Binding this target means covering a surface that mixes opposites. Positively charged arginine and lysine side chains stand beside acidic ones, and between them lie a tyrosine ring and a small alanine that offer nonpolar contact. A binder needs to answer charge with charge, and keep greasy side chains for the places where they can pack.

The target is the ferric uptake regulation protein from Lentisphaera, possibly only one domain of it. Proteins of this family are best known as iron-responsive repressors that bind DNA. The binder is a minibinder, a single small chain of 81 residues. Every structure here was modelled, and every statement about binding is a computed prediction, not a laboratory measurement.

Target sequence: MPYEEILERFKAQLKIMNLKVTRERLMILEEVMKRKDHFDADQFAADLSVSGVKVSRATVYRTLDILHDMKIVHKTTLGHKHQHYENMVDRAHHDHLVCLKCDKVVEFLEPRIEELQEKVCVDHGFEIKDHSLQLFGICGDCKEADAEANN
Starting binder sequence: MTREEKREEFRRLAADPDRKGELRDFARSFSDSERLAFFNALEDDELNALMNQYDMDAFYRALNRSGGSYNRALGILILAS

Backbone model:
Amino acid sequence: MPYEEILERFKAQLKIMNLKVTRERLMILEEVMKRKDHFDADQFAADLSVSGVKVSRATVYRTLDILHDMKIVHKTTLGHKHQHYENMVDRAHHDHLVCLKCDKVVEFLEPRIEELQEKVCVDHGFEIKDHSLQLFGICGDCKEADAEANN
Amino acid sequence: MTREEKREEFRRLAADPDRKGELRDFARSFSDSERLAFFNALEDDELNALMNQYDMDAFYRALNRSGGSYNRALGILILAS
Repeated sequence: MPYEEILERFKAQLKIMNLKVTRERLMILEEVMKRKDHFDADQFAADLSVSGVKVSRATVYRTLDILHDMKIVHKTTLGHKHQHYENMVDRAHHDHLVCLKCDKVVEFLEPRIEELQEKVCVDHGFEIKDHSLQLFGICGDCKEADAEANN
Repeated sequence: MTREEKREEFRRLAADPDRKGELRDFARSFSDSERLAFFNALEDDELNALMNQYDMDAFYRALNRSGGSYNRALGILILAS
């Protein structure tokens, strides 16, 4: 999806919400579109500040909420206490493996897990709208490092 | 009290960190639609000032309980204060 199309949709959404199209909100969108990995909202705000764009935490969080409602970003914790975000433009749905020792994140999609999640919702009379699956464990590199340290 | 008067009183209470209890009690009288509308009417600097009145760990917990919704998280903090 081209950036100009995303920009036009974002401006339209702001007008629907009676929010002004401000330089700060456009800079947040531009920075989100540059990001290819997961990012923390507080670090994101700090990065903008270092680059000379002063934005409040409120502006960052409100704008990321808008982008989430538009399906431009996905929200996840990845096992951290702070919310993390991911640019979803040109990305397929995926779930995450998270290493508890080194914070390595592995993206995956397993169709059989997706089917089971849907079945669980149907069996309980739910209409599934969204999900976030994280599996926490120890990655292979950390397992090898532990085995070597014990030797 | 008209809706406009309630909105302006909410703005005054939200700006004053010494009046959190009054803010909580006043916000309890709102319908869900009023609460949402009054939060959305705050400018970003007003919302930032309100957020800074609360502990950041409490805010992150409220944010997680609200499914990542900033407005719902602040609502949780105000009503629990």

In the starting model, the binder's Asp44 formed salt bridges with the target's Arg25 and Arg62 and a hydrogen bond with its Thr59. Nearby, Leu47, Asn48 and Met51 packed along the target helix that carries Arg57, Ala58 and Arg62. Farther along the binder, Phe59 and Leu63 lay against the target's Tyr61, Tyr60 hydrogen-bonded to Asp42, Asp57 paired with Lys81, and Tyr70 packed on Ala58 and Tyr61. This design was the first baseline, meaning the best design so far. Each candidate carried one or more mutations and was compared with the baseline of the moment.

The first candidate, lysine in place of Tyr70, was flagged as probably looser than the baseline, which was kept. Tyr70 had packed on the target's Ala58 and Tyr61, while its backbone hydrogen-bonded to Asp65. The model could not place the lysine reliably. A likely reason is that a charged, flexible chain is a poor substitute for an aromatic ring against a largely nonpolar patch.

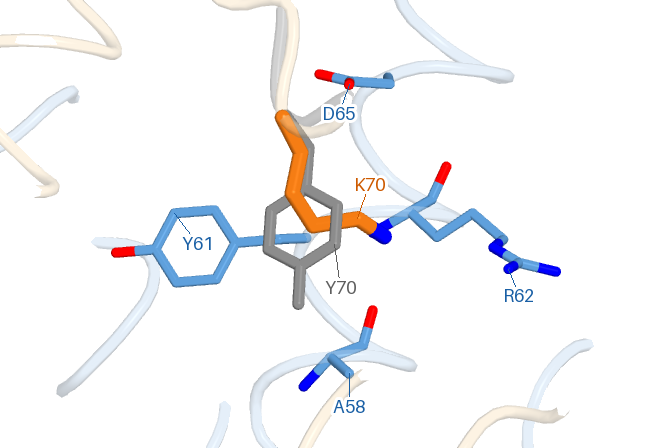
Lysine in place of Tyr70, laid onto the earlier design's pose, with the old side chain in gray, the new one in orange and the target's Ala58, Tyr61, Arg62 and Asp65 in blue. Only one of the repeated predictions is pictured each time, with dashes for its possible hydrogen bonds; the discussion ignores those that don't recur across predictions.

Next came phenylalanine in place of Met51. The predicted affinity of this variant, set against the baseline, came out about even, so the baseline stayed. Met51 had packed on the target's Arg57; the phenylalanine reached both Arg57 and Ala58, but the salt bridge from the binder's Asp57 to Lys81 disappeared. Perhaps one large nonpolar side chain simply did the work of another here.

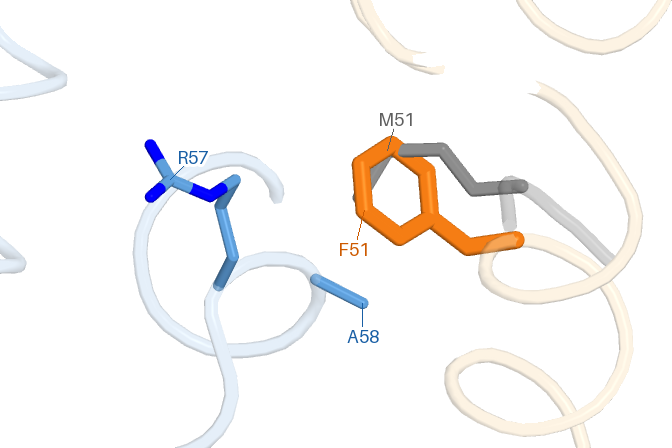
Phenylalanine in place of Met51, with the target's Arg57 and Ala58.

The next mutation put phenylalanine in place of Tyr70. Its predicted effect on target engagement was a large improvement over the baseline, and it became the new baseline. The ring still packed on the target's Ala58 and Tyr61, now touched Arg62 too, and kept the backbone hydrogen bond to Asp65. Elsewhere, the side chain of Asn48 gained a hydrogen bond to the backbone of Ala58. Tyrosine's hydroxyl had shown no hydrogen bond to the target, so losing it probably removed a polar group that was earning nothing.

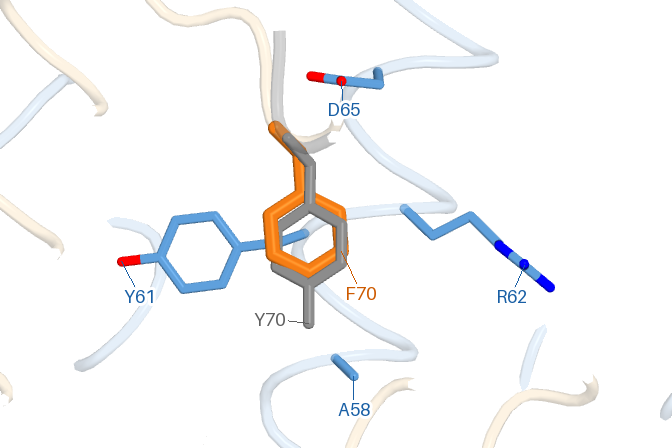
Phenylalanine in place of Tyr70, with the target's Ala58, Tyr61, Arg62 and Asp65.

With glutamate in place of Asp57, the binder was predicted to become neither clearly tighter nor clearly weaker, and the baseline stayed. Both side chains formed a salt bridge with the target's Lys81. The shared negative charge plausibly mattered more than the extra length.

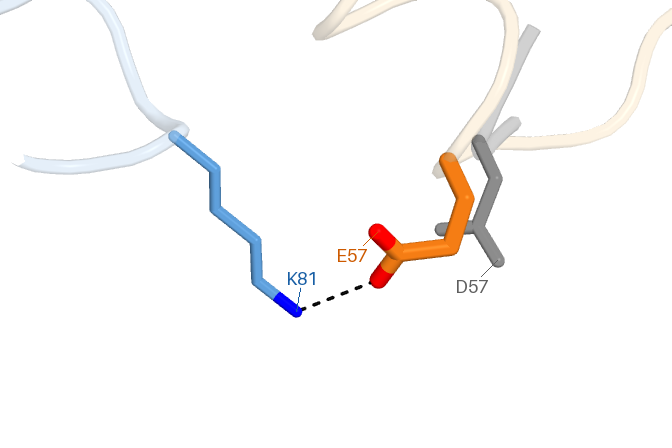
Glutamate in place of Asp57, with the target's Lys81.

Tyrosine in place of Asp44 was flagged as probably much looser than the baseline, which was kept. Asp44 had held salt bridges with the target's Arg25 and Arg62, along with a hydrogen bond and packing at Thr59. The tyrosine had no dependable modelled position. Being neutral, it could not have replaced the salt bridges, which probably explains much of the loss.

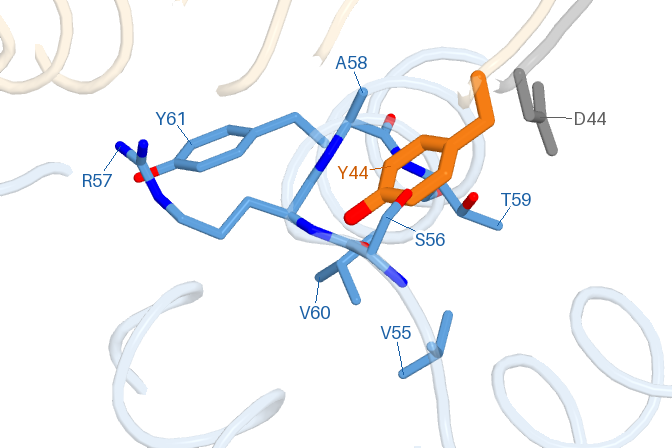
Tyrosine in place of Asp44, laid onto the earlier design's pose, with target residues Val55 to Tyr61.

Another candidate had isoleucine in place of Leu47. Its predicted affinity, set against the baseline, came out behind, and the baseline stayed. Leucine had packed on the target's Ala58 and Arg62, whereas isoleucine only grazed them. The backbone of Asn40 gained a hydrogen bond to Arg62, but Asn48 lost its bond to the backbone of Ala58. The two side chains are equally greasy, so their different branching may be what counted.

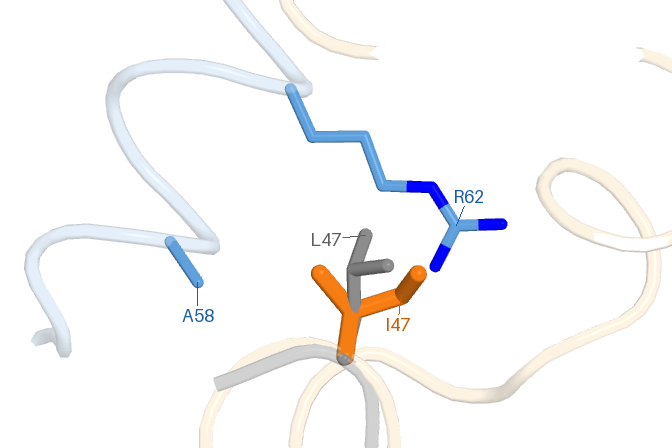
Isoleucine in place of Leu47, with the target's Ala58 and Arg62.

Three mutations then came together: glutamine in place of Asp57, asparagine in place of Gly68 and valine in place of Phe70. Their combined predicted effect on target engagement was a large reduction, so the baseline stayed. Gln57 made no lasting contact, leaving the target's Lys81 without its salt bridge, and Asn64 lost a hydrogen bond to that lysine's backbone. Asn68 added packing on Lys75 and Gln83 and a hydrogen bond to Gln83. Val70 kept Tyr61 but lost Ala58 and Arg62. The missing charge and the smaller, non-aromatic side chain may both have hurt, though their shares cannot be separated.

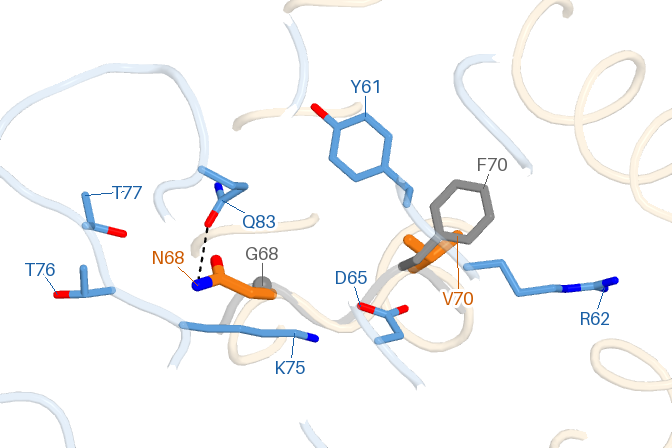
Asparagine in place of Gly68 and valine in place of Phe70, with target residues including Tyr61, Arg62, Asp65, Lys75 and Gln83.

With valine in place of Leu63, the binder was predicted to become weaker, and the baseline was kept. Leucine had packed on the target's Tyr61 and Gln83; valine kept only Gln83. Asn64 lost its hydrogen bond to Gln83, while Asn52 gained one to Arg57. The shorter side chain probably could not cover the tyrosine.

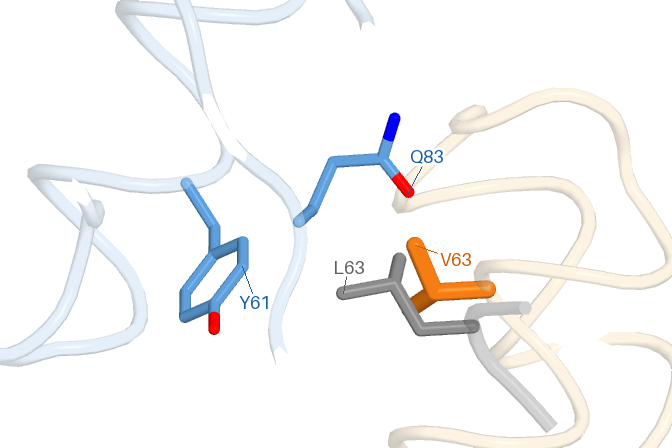
Valine in place of Leu63, with the target's Tyr61 and Gln83.

Glutamate in place of Met51 was flagged as probably much looser than the baseline, which stayed. In this baseline Met51 packed on the target's Arg57, Ala58 and Tyr61, and the glutamate could not be positioned with any certainty. An acid beside Arg57 might sound attractive, but a charge probably sits badly where a nonpolar chain had been packing.

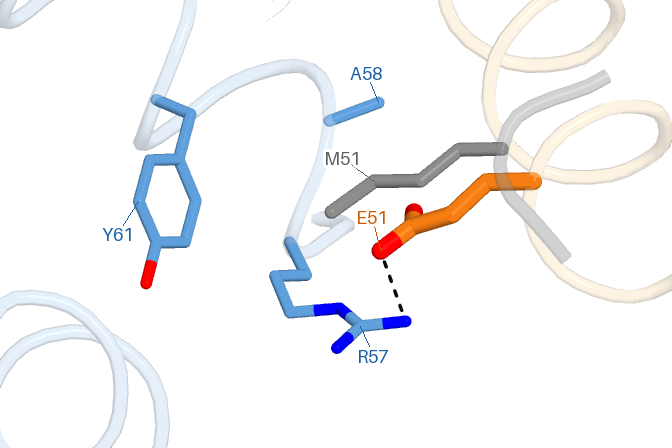
Glutamate in place of Met51, with the target's Arg57, Ala58 and Tyr61.

The same position was then tested with glutamine in place of Met51. The predicted affinity came out far behind the baseline, which was kept. Glutamine hydrogen-bonded to the target's Arg57 but lost the packing, and Phe70 no longer touched Arg62. One polar bond apparently did not repay the lost nonpolar contact.

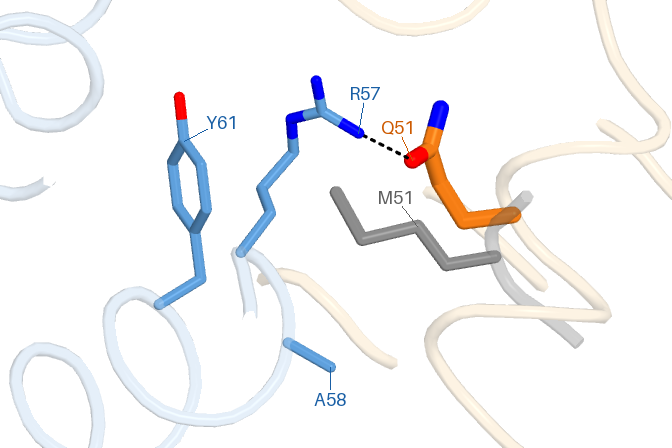
Glutamine in place of Met51, with the target's Arg57, Ala58 and Tyr61.

Another triple candidate combined tyrosine in place of Asn40, tryptophan in place of Leu47 and leucine in place of Tyr60. The predicted effect on target engagement was a large reduction, and the baseline stayed. Asn40 had made only slight contact, but Leu47 had packed on the target's Ala58 and Arg62, and Tyr60 had hydrogen-bonded to Asp42 and packed there and on His82. None of the three replacements settled into a trustworthy position. Leucine's side chain cannot hydrogen-bond to Asp42, which may be part of the story, but the blame cannot be divided.

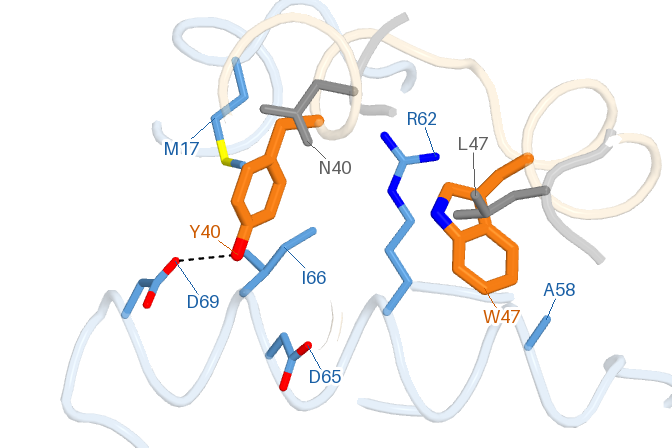
Tyrosine in place of Asn40 and tryptophan in place of Leu47, with target residues including Met17, Ala58, Arg62 and Asp65.

With glutamine in place of Leu63, tyrosine in place of Gly67 and arginine in place of Ser69, the binder was predicted to become much weaker, so the baseline was kept. Gln63 still packed on the target's Tyr61 and Gln83 and added a hydrogen bond to Tyr85. Tyr67 made only slight contact with Lys75. Arg69 formed a salt bridge with the target's Asp69 but also sat near Lys75, where like charges may have repelled. The gains make the size of the loss hard to explain from contacts alone.

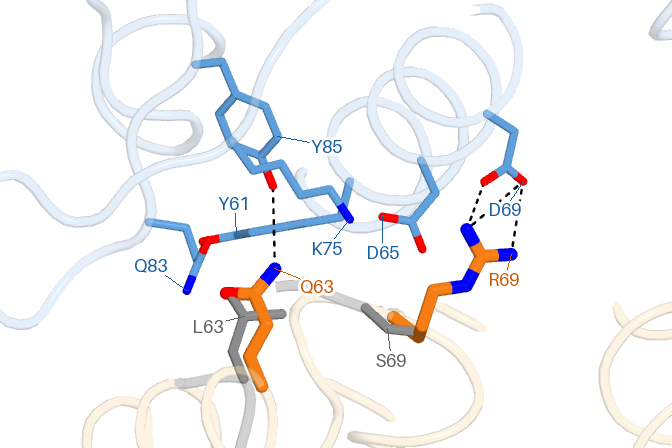
Glutamine in place of Leu63 and arginine in place of Ser69, with target residues including Tyr61, Asp69, Lys75, Gln83 and Tyr85.

Methionine in place of Leu42, glutamate in place of Asn48 and lysine in place of Met56 were flagged together as probably tighter than the baseline, and this triple became the new baseline. Met42 kept the backbone hydrogen bond to the target's Arg62. The side chain of Glu48 hydrogen-bonded to the backbone of both Arg57 and Ala58, where asparagine had reached only Ala58. Lys56 sat near Arg57, an unfavorable pairing of like charges, and Leu47 lost its packing on Ala58. The added bonding by Glu48 may have helped, but no single mutation can be credited.

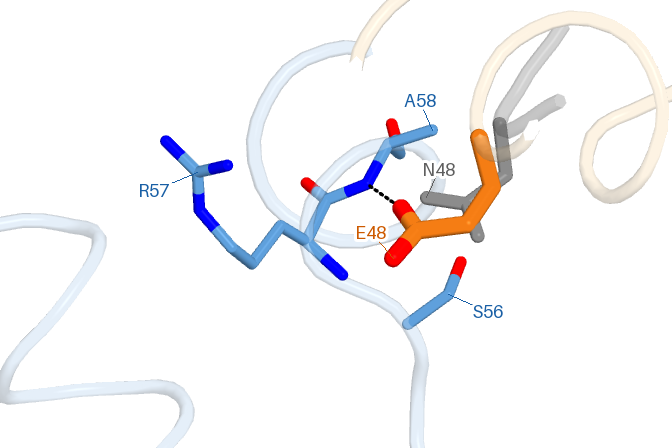
Glutamate in place of Asn48, with the target's Ser56, Arg57 and Ala58.

Next, alanine in place of Asp44, alanine in place of Leu47 and asparagine in place of Glu48 were combined. The predicted affinity came out behind the baseline, which stayed. Ala44 lost the salt bridges to the target's Arg25 and Arg62, Ala47 still packed on Arg62, and Asn48 kept its bonds to the backbone of Arg57 and Ala58. The lost charge pairing is a plausible cause, though not an isolated one.

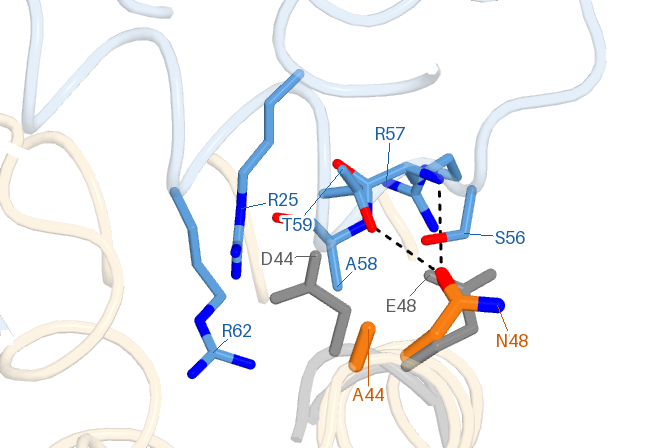
Alanine in place of Asp44 and asparagine in place of Glu48, with target residues including Arg25, Arg57, Ala58, Thr59 and Arg62.

The mutation of alanine in place of Ser33 had a predicted effect on target engagement comparable to the baseline, which was kept. Neither side chain made a steady contact with the target, so a small swap there probably had little to disturb.

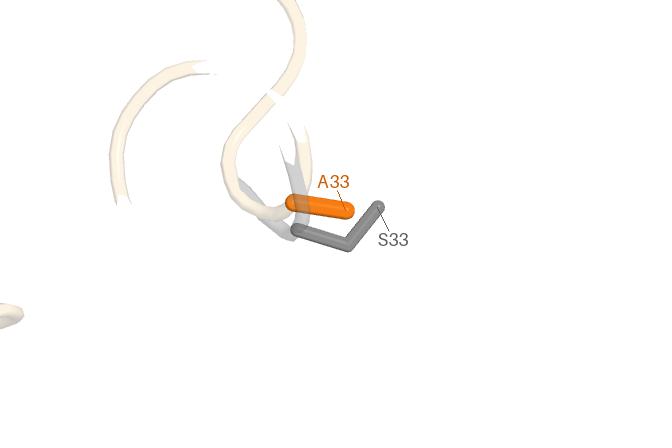
Alanine in place of Ser33, with no target residue close enough to be drawn.

With aspartate in place of Asn40, tyrosine in place of Asn64 and histidine in place of Phe70, the binder was predicted to become much weaker, and the baseline stayed. Asn64 had hydrogen-bonded to the target's Gln83 and to the backbone of Lys81, and Phe70 had packed on Ala58, Tyr61 and Arg62. None of the new residues could be located confidently. Histidine is aromatic but more polar than phenylalanine, which may have counted against it; the separate contributions remain unknown.

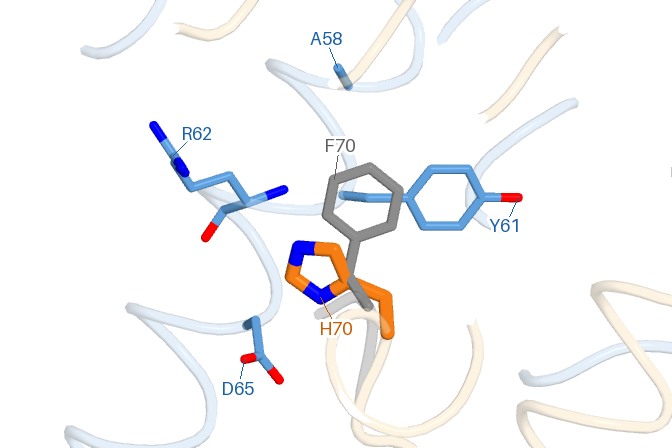
Histidine in place of Phe70, with the target's Ala58, Tyr61, Arg62 and Asp65.

Proline in place of Glu48, glutamine in place of Asn64 and histidine in place of Ser69 were flagged together as probably much looser than the baseline, which was kept. Pro48 only brushed the target's Ser56, Gln64 held nothing steadily, and His69 made the same slight contacts as serine. Proline's side chain cannot hydrogen-bond, so the bonds made by Glu48 were bound to vanish, a likely but unisolated part of the loss.

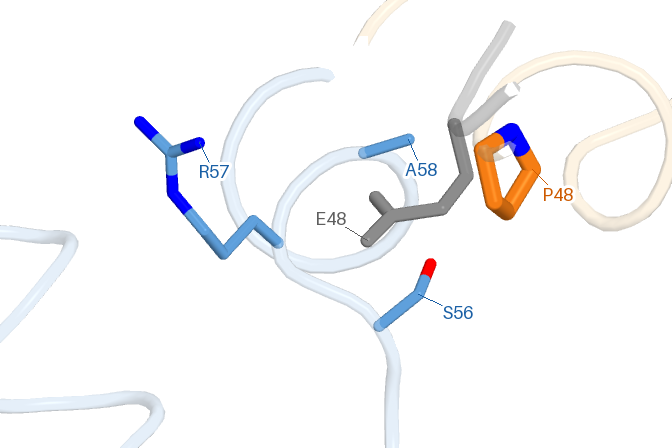
Proline in place of Glu48, with the target's Ser56, Arg57 and Ala58.

Another candidate had phenylalanine in place of Asn71. Its predicted affinity came out ahead of the baseline, which it replaced. Asn71 had scarcely met the target's Asp65, whereas Phe71 packed on Arg62. The backbone of Phe39 lost a hydrogen bond to that same arginine. The broad nonpolar ring probably made better use of the arginine's long side chain than asparagine had.

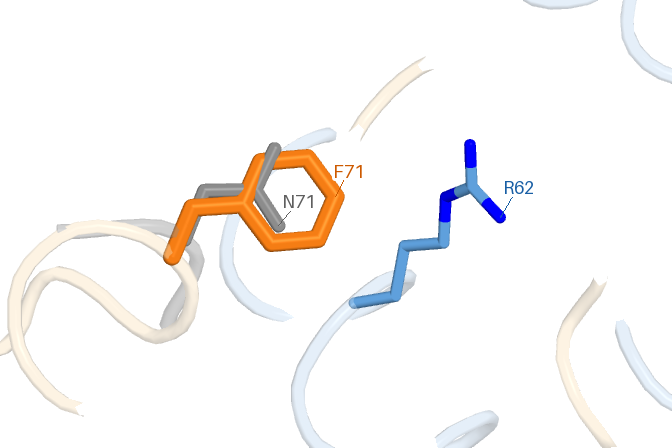
Phenylalanine in place of Asn71, with the target's Arg62.

That last baseline was the best design overall, and it was predicted to bind far better than the start. It carried phenylalanine at 70 and 71, methionine at 42, glutamate at 48 and lysine at 56.

Final binder sequence: MTREEKREEFRRLAADPDRKGELRDFARSFSDSERLAFFNAMEDDELEALMNQYDKDAFYRALNRSGGSFFRALGILILAS

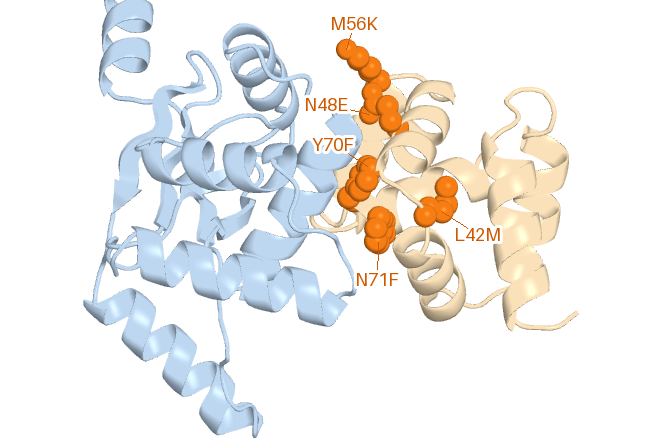
The whole final complex, with the target in pale blue, the binder in pale orange and the side chains that differ from the start as orange spheres.

Taken together, the predictions favor a binder that gives this target nonpolar side chains over Ala58, Tyr61 and Arg62, and acids where they can meet its basic residues. Position 70 wants phenylalanine: tyrosine was weaker, lysine weaker still, and valine and histidine appeared only in losing combinations. Position 71 also favors phenylalanine over asparagine. Position 51 needs a large nonpolar side chain, methionine or phenylalanine, and not glutamate or glutamine. Leucine is the best choice seen at 47 and 63, where even isoleucine and valine, respectively, cost predicted affinity.

Among the charged positions, 44 should keep its aspartate for Arg25 and Arg62, and 57 accepts aspartate or glutamate opposite Lys81. Glutamate at 48 looks promising, but it arrived with two other mutations. Keeping Tyr60 and Asn64 is prudent, although their replacements were tested only in groups. What to avoid is polar or charged side chains in the nonpolar patch, lost acids opposite the arginines, and the assumption that one new hydrogen bond will pay for lost packing.